User: Which surface does this antibody Fv cover on its target, a carrier domain-containing protein from Pseudomonadota?

Target: MSMTTEQISQDLMTFLREEFPGQGNELTEEMNLLDDWFLDSLSIVDVVMFLESHFDIAVDRKDITGDNFHSVVALTRYVEQQING

Starting design: VH: QVHLVQSGSELKKPGASVKVSCKASGYDSDYFLAKWVRQAPGQGLEWMGWILEVFDESAYAQGFTGRFVFSLDTSVDTAFLEISSLKTEDTGIYYCATNDLNLKGYSGSLHGGLHVWGRGTLVTVSS VL: QSVLTQPPSASGTPGQSVNISCSGSSSNIGIYHVYWYQQLPGTAPKLLIYRNDRRPSGVPDRFSGSKSDTSASLAISGLRSEDEADYYCATRAKELYGTLFGGGTKLTVL

Backbone model:
């Protein structure tokens, strides 16, 4: 049974809120994660590792880009493509 | 299981350089991360910074932005700390550490706890 | 400059309980998880508590952590002589691009 867009997005939101518990209430799906929410390379790798373990996908190094990682909306789209690809 | 093996003790004079190695084994990830912590004699733990393979990126805490250089040789899974123009106040134990990164079932955070530590390398700088 | 404040020393007798405090701020402990490290004499630090109150495999349940607001505490029950060590709290500090360590607490078991 495949995950819905809403399920993917909610799981991502839950992960990000748990990772930054004092700031989780400010997170929206459209918020720019690279500019506004969490800004460093270690946090991006944490996101990659979460995507791989939780959604059982392989994240290609070339896909670690601003276009794919800038928001929950972008990450959700990327995960959908990887699950359906 | 990840293990970190550090090079042996170093005795140096002021003005010399030293290069400490930290070899990882059991590391099953393209995301090799080495973190460096200093402990001067009789003192607490002091954060130095990190080096991350995947983005070829290092970050240095304030006070470590000059004479301290992190590097990697990924062909042998080894991180290095080089200290140039050594001073007597550089005397201390230099630890490398990392998060547990055998992460097919990821359960940690790279900003989180330092799960794996090397034994430390004693660097003594004495005239 | 961010600081995590620990008492420099603590003591107890075998079988007793002890708490080691760690005081931070809204910019560190108030936002981020707390970690505790044990450093036995002459050895490297060892992760004792992660994510405020969780234990890695192999750490006995007589070690427990808690966090409230901008402070954290490590509790050690059933003290043993082998618990004599330095204990460090730690958390993320964004301005350091990494970890902020407390000054450490030397625990003596009398």
């Amino acid at each position: 049974m495949s995950m819905t867009t809403e399920q993917i997005s909610q799981d991502l939101m839950t992960f990000l809120r748990e990772e930054f518990p004092g700031q989780g209430n400010e997170l929206t799906e459209e918020m720019n994660l690279l500019d506004d929410w969490f800004l460093d390379s270690l946090s991006i790798v944490d996101v990659v590792m979460f995507l791989e373990s939780h959604f059982d996908i392989a994240v290609d190094r070339k896909d670690i880009t601003g276009d794919n990682f800038h928001s929950v909306v972008a990450l959700t789209r990327y995960v959908e493509q990887q699950i359906n690809g | 299981q990840v293990h970190l093996v550090q090079s042996g003790s170093e005795l140096k004079k002021p003005g010399a350089s030293v290069k400490v190695s930290c070899k990882a084994s059991g590391y099953d990830s393209d995301y090799f991360l080495a973190k460096w912590v200093r402990q001067a004699p009789g003192q607490g733990l002091e954060w130095m910074g990190w080096i991350l393979e995947v983005f070829d990126e290092s970050a240095y805490a304030q006070g470590f932005t000059g004479r301290f250089v992190f590097s990697l040789d990924t062909s042998v899974d080894t991180a290095f700390l080089e200290i140039s123009s050594l001073k007597t106040e550089d005397t201390g134990i230099y630890y490398c550490a990392t998060n547990d990164l055998n992460l097919k079932g990821y359960s940690g955070s790279l900003h989180g706890g330092l799960h794996v530590w090397g034994r430390g390398t004693l660097v003594t700088v004495s005239s | 400059q961010s600081v995590l404040t620990q008492p420099p020393s603590a003591s107890g007798t075998p079988g007793q309980s002890v708490n080691i405090s760690c005081s931070g701020s809204s910019s560190n402990i108030g936002i981020y998880h707390v970690y505790w490290y044990q450093q036995l004499p002459g050895t490297a630090p060892k992760l004792l508590i992660y994510r405020n109150d969780r234990r890695p495999s192999g750490v006995p349940d007589r070690f427990s952590g808690s966090k409230s607001d901008t402070s954290a505490s490590l509790a050690i029950s059933g003290l043993r002589s082998e618990d004599e060590a330095d204990y460090y709290c730690a958390t993320r500090a964004k301005e350091l691009y990494g970890t902020l360590f407390g000054g450490g607490t030397k625990l003596t078991v009398l």

Expert: A largely helical face. VH covers the target's hydrophobic Leu42, Val45 and Met49 and hydrogen-bonds to Asp46, while VL arginines pair with Glu19 and Asp40. All structures and binding effects here are computed, with no experimental test. Numbering is sequential along each chain, and residues without a VH or VL label are the target's.

User: How would VH Ser29Asn + VH Val54Asn + VH Gly105Val fare relative to the start?

Expert: Likely far worse, so the start stays. VH Asn54 trades packing against Arg61 for a backbone hydrogen bond, and the other edits lose glancing contacts. Despite new bonds to Ser43, VH Tyr31 leaves Val45 and Val48, which may loosen the hydrophobic center.

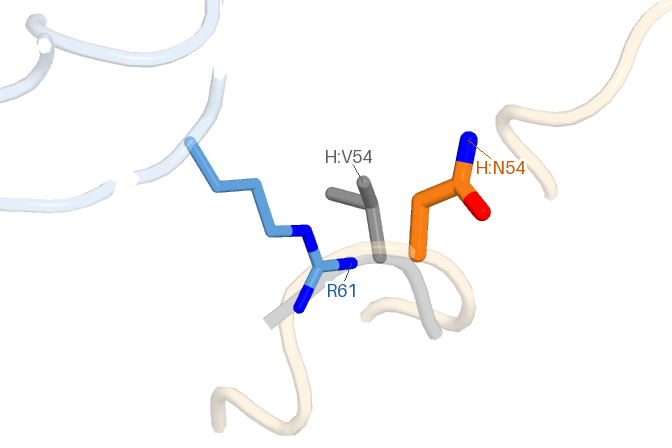
VH Val54Asn near Arg61, with the old binder laid onto the new pose, the old side chain gray, the new orange and target residues blue. In every panel, a dashed line is a polar contact in that particular model; the discussion ignores those that don't recur across predictions.

User: Quick check on VH Leu33Val + VH Val54Ile + VH His111Ser: gain, loss, or wash?

Expert: A predicted gain, making this the best design so far. VH Ser111 exchanges the histidine's contacts with Asp40 and Leu42 for backbone and side-chain hydrogen bonds to Asp46, whose carboxylate suits a small hydroxyl donor. VH Ile54 keeps packing against Arg61 and adds a backbone bond, while VH Val33 still meets Leu42. No single edit can take the credit.

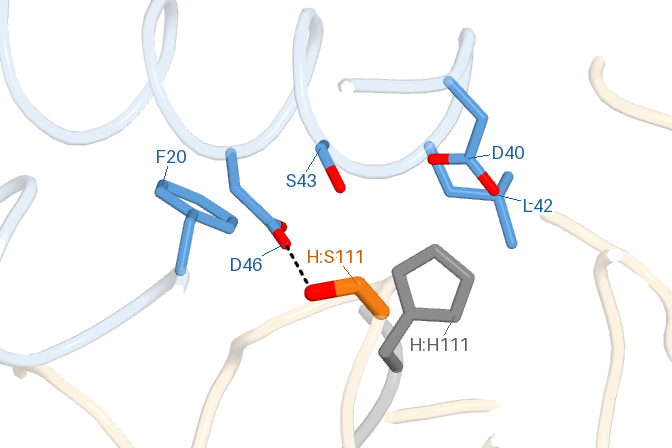
VH His111Ser with the target's Phe20, Asp40, Leu42, Ser43 and Asp46.

User: Summarize the consequence of VH Phe55Trp + VH Leu110Thr + VH Ser111Gly.

Expert: Reduced predicted binding. VH Thr110 gains hydrogen bonds but gives up the leucine's packing against Leu42, Val45 and Met49, probably a poor trade on a greasy surface. VH Gly111 has no hydroxyl for Asp46, and VH Trp55 keeps the same partners.

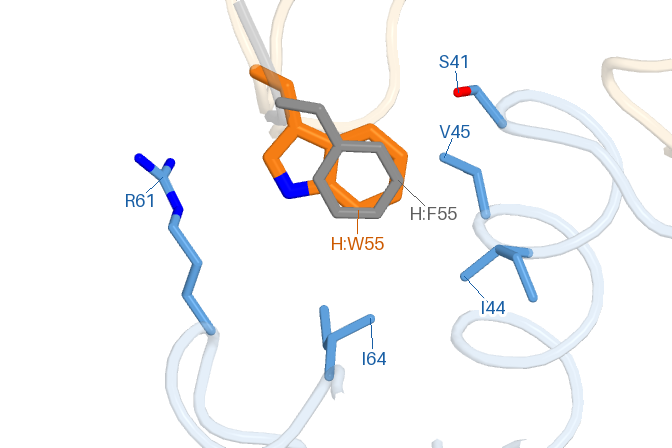
VH Phe55Trp with the target's Ser41, Ile44, Val45 and Ile64.

User: My colleague thinks VH Tyr31Arg + VH Leu52Arg + VL Arg92Met binds more poorly than the best design so far. Is that true?

Expert: Yes, it is predicted to be far worse. No reliable complex emerges, so the new contacts are unknown. Plausibly, charged arginines suit the patch around Val45 poorly, and methionine cannot replace the salt bridge to Asp40.

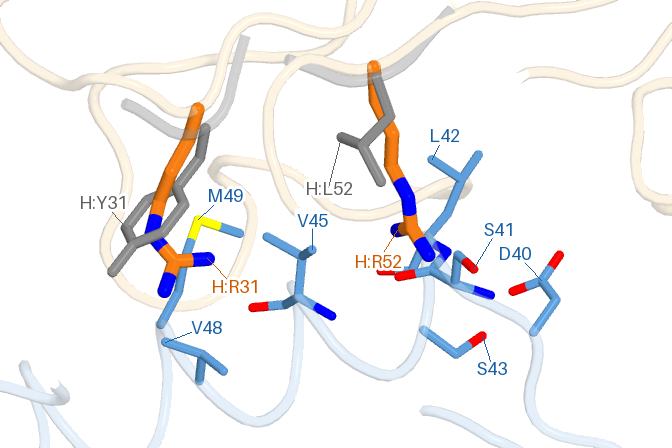
VH Tyr31Arg + VH Leu52Arg laid onto the earlier design's pose, near Leu42, Val45, Val48 and Met49.

User: Is VL Ile31Tyr + VL Tyr32Asn + VL Arg54Lys predicted to strengthen or weaken binding?

Expert: Predicted to strengthen it, so all three edits carry forward. Where isoleucine only grazes the target, VL Tyr31 lies against Gly22 and Gln23 and bonds backbone to backbone with Gly22. VL Asn32 still just brushes Pro21, and VL position 54 has no stable contact either way. The broad ring is the likeliest contributor, though this step does not isolate it.

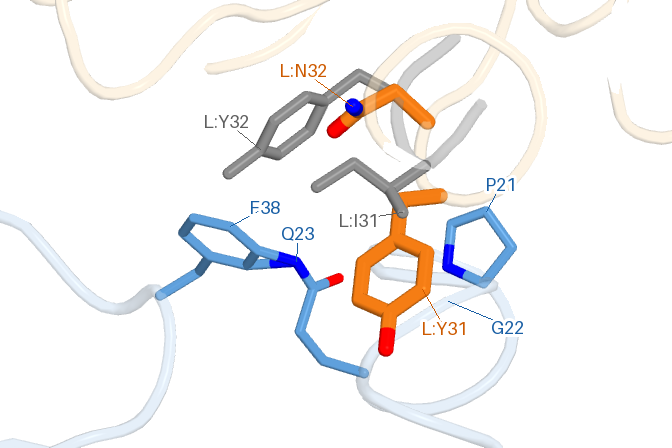
VL Ile31Tyr + VL Tyr32Asn with the target's Pro21, Gly22 and Gln23.

User: Would it bind better or worse after VH Leu52Gln + VH Phe55Leu + VL Gly30Arg?

Expert: Worse, by prediction. VH Gln52 bonds to the Ser41 backbone but abandons Leu42 and Val45, and VH Leu55 loses Ile44 and Val45. VL Arg30 remains peripheral. Thinner hydrophobic cover may be responsible, along with the hydrogen bonds VH Ser109 loses.

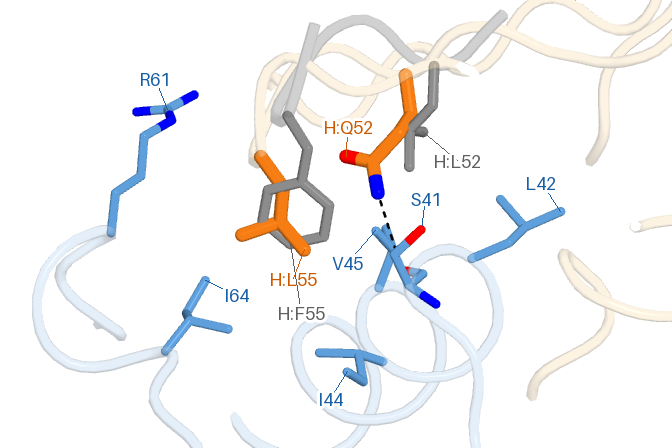
VH Phe55Leu + VH Leu52Gln with the target's Ser41, Leu42, Ile44 and Val45.

User: Were the binder to carry VH Tyr106Phe + VH Ser109Ile + VH Ser111Ile, how would it fare?

Expert: Likely worse than the best design so far. The edits strip hydroxyls from a loop that hydrogen-bonds to Glu18, Glu19 and Asp46. The isoleucines find packing, including Phe15 and Phe20, but that apparently cannot compensate for depriving the acids of donors.

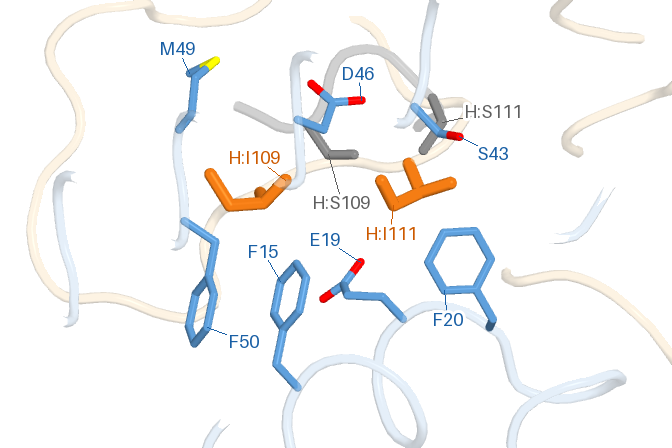
VH Ser111Ile + VH Ser109Ile with the target's Phe15, Glu19, Phe20 and Asp46.

User: VH Phe55Trp + VH Leu110Val + VL Tyr31Leu: gain, loss, or wash?

Expert: A predicted loss. The shorter VH Val110 no longer reaches Met49, and VL Leu31 holds Gly22 but drops Gln23. VH Trp55 again keeps its partners, so reduced reach at the other two positions is a reasonable explanation.

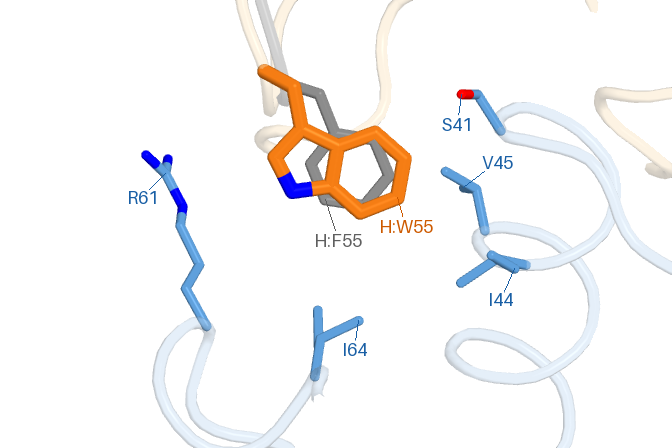
VH Phe55Trp beside the target's Ser41, Ile44, Val45 and Ile64.

User: Sum up the effect of VH Leu52Lys + VL Tyr31Ser + VL Arg92Met.

Expert: Greatly reduced predicted binding, with no trustworthy placement on the target. The edits put a charge where leucine meets Leu42 and Val45, remove the ring beside Gly22 and forfeit the Asp40 salt bridge. Any of these could matter.

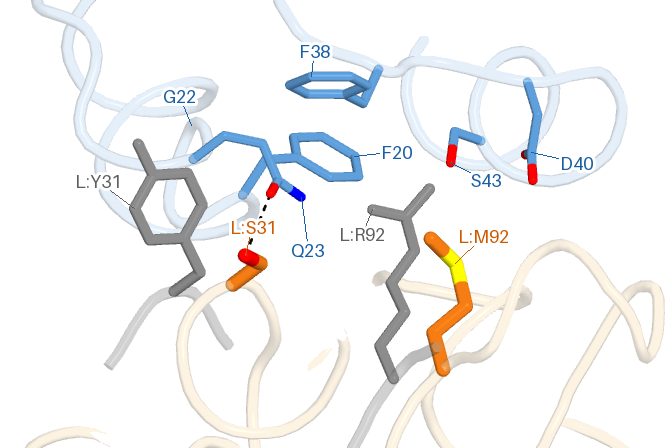
VL Tyr31Ser + VL Arg92Met with the target's Phe20, Gly22, Gln23 and Asp40.

User: My colleague expects weaker binding from VH Leu52Tyr + VH Ser109Phe + VH Ser111His. Do you agree?

Expert: Yes, the prediction is far weaker. VH Tyr52 retains only Val45. VH Phe109 gains packing and VH His111 still bonds to Asp46, but both lose Glu19. VH Tyr31 and VH Leu110 also leave Met49, suggesting that the bulky rings displace their neighbors.

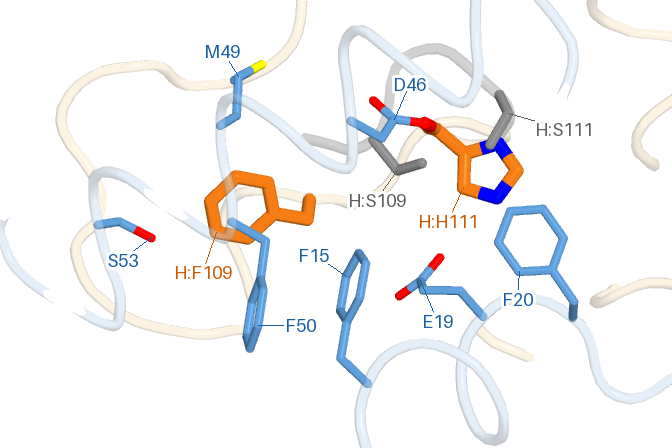
VH Ser111His + VH Ser109Phe with the target's Glu19, Phe20, Asp46 and Met49.

User: Should VH Glu57Tyr + VL Arg51Tyr + VL Arg92Leu strengthen or weaken binding?

Expert: It is predicted to weaken it greatly. Both salt bridges vanish: VL Tyr51 offers Glu19 only a hydrogen bond, and VL Leu92 leaves Asp40 and Phe20. VH Tyr57 rests against Ser41 instead of bonding to it. Losing positive charge against this acidic face is a likely cause.

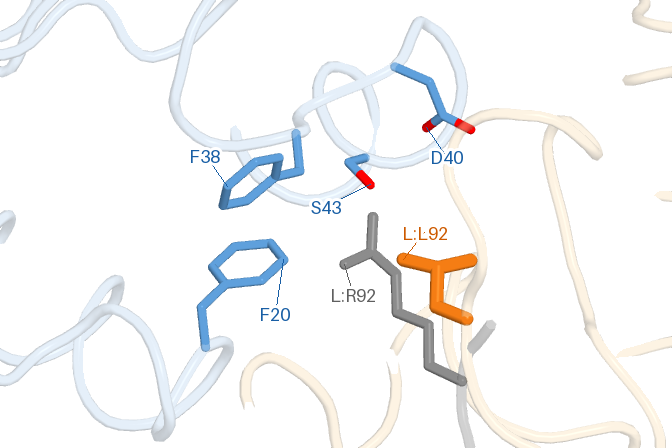
VL Arg92Leu with the target's Phe20, Phe38, Asp40 and Ser43.

User: Better or worse after VH Leu52Gln + VH Ile54Leu + VH Ser109Thr?

Expert: Worse, as modeled. VH Gln52 again swaps hydrophobic packing for a bond to Ser41, and VH Thr109 loses Asp46, holding Glu19 through its backbone. VH Leu54 gains packing against Val45, Arg61 and Ile64, seemingly too little to compensate.

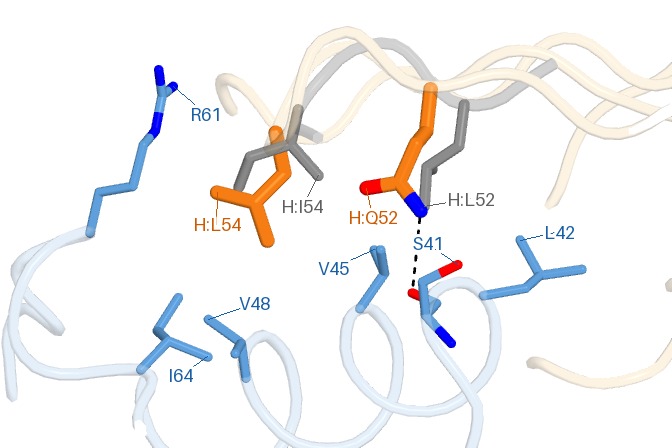
VH Leu52Gln + VH Ile54Leu with the target's Ser41, Val45, Arg61 and Ile64.

User: How would VH Tyr31Phe + VL Tyr31Glu + VL Arg51Phe fare?

Expert: Likely worse than the best design so far. VH Phe31 keeps its hydrophobic partners and adds Ile64, but lacks the hydroxyl for Glu52. VL Glu31 loses Gln23, and VL Phe51 gives up the Glu18 backbone bond and Glu19 salt bridge. These losses around the rim may add up.

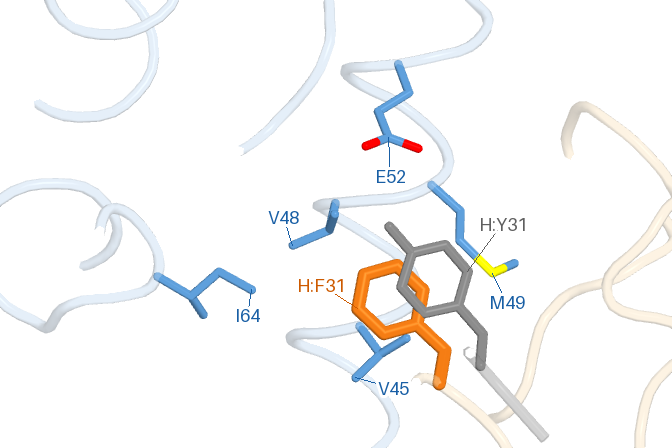
VH Tyr31Phe with the target's Val45, Val48, Met49, Glu52 and Ile64.

User: Gain, loss, or wash for VH Leu110Gln + VL Tyr31Phe + VL Lys94Glu?

Expert: A computed loss. VH Gln110 keeps its backbone bond to Asp46 but loses Leu42, Val45 and Met49, the likeliest cause. VL Phe31 preserves the tyrosine's contacts, and VL position 94 only skims the target before and after.

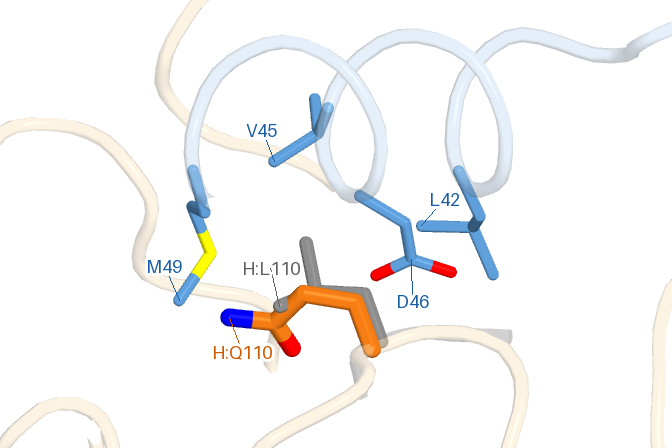
VH Leu110Gln with the target's Leu42, Val45, Asp46 and Met49.

User: Summarize what VH Phe55Gln + VH Ser109Asp + VL Arg51Trp does to binding.

Expert: Predicted binding is about unaltered, so the edits are not kept. VH Gln55 loses the ring's packing, VH Asp109 sits near the like-charged Glu19, and VL Trp51 replaces a salt bridge with packing against Glu18 and Glu19. New packing by VH Ile54 and VH Leu103 may compensate, but the contacts do not fully explain this tolerance.

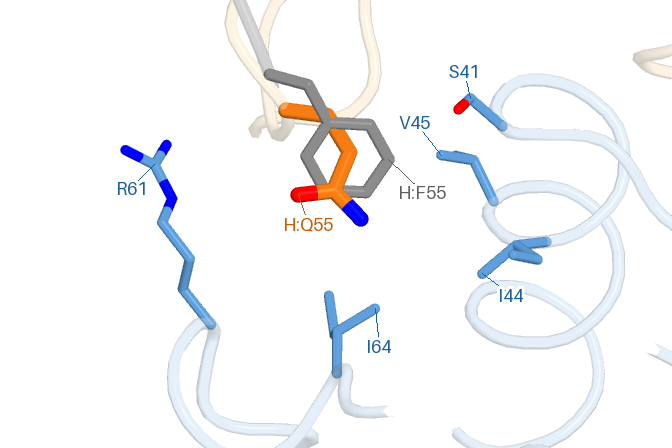
VH Phe55Gln with the target's Ser41, Ile44, Val45 and Ile64.

User: Which design is best overall?

Expert: The one from step five, carrying VH Leu33Val + VH Val54Ile + VH His111Ser + VL Ile31Tyr + VL Tyr32Asn + VL Arg54Lys. It is predicted to bind far better than the start.

Final design: VH: QVHLVQSGSELKKPGASVKVSCKASGYDSDYFVAKWVRQAPGQGLEWMGWILEIFDESAYAQGFTGRFVFSLDTSVDTAFLEISSLKTEDTGIYYCATNDLNLKGYSGSLSGGLHVWGRGTLVTVSS VL: QSVLTQPPSASGTPGQSVNISCSGSSSNIGYNHVYWYQQLPGTAPKLLIYRNDKRPSGVPDRFSGSKSDTSASLAISGLRSEDEADYYCATRAKELYGTLFGGGTKLTVL

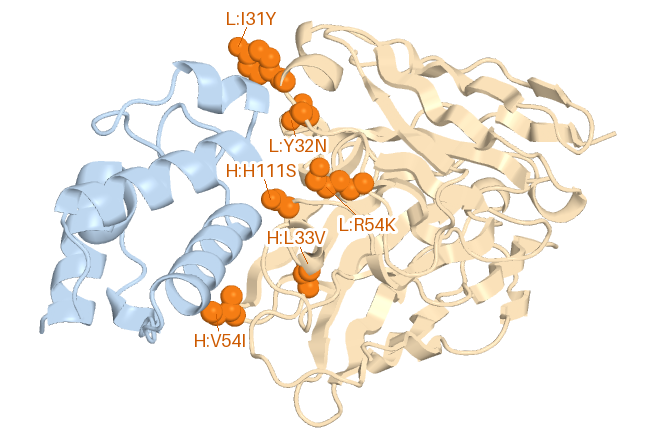
The final complex, with the target pale blue, the binder pale orange and side chains that differ from the start as orange spheres.

User: What does this target want from a binder?

Expert: The predictions favor a hydrophobic center with polar partners for the surrounding acids, though grouped edits leave individual roles inferred. Leucines at VH 52 and VH 110, with VH Tyr31, cover the patch of Leu42, Val45 and Met49. Small donors at VH 109 and VH 111 serve Glu19 and Asp46, an aromatic ring at VL 31 covers Gly22 and Gln23, and VL Arg92 pairs with Asp40. VH Phe55 and VL Arg51 fit well but appear replaceable in one combination.

The predictions disfavor polar, charged or differently sized replacements for the two central leucines, bulky groups in place of the two serines, and removing both salt bridges together.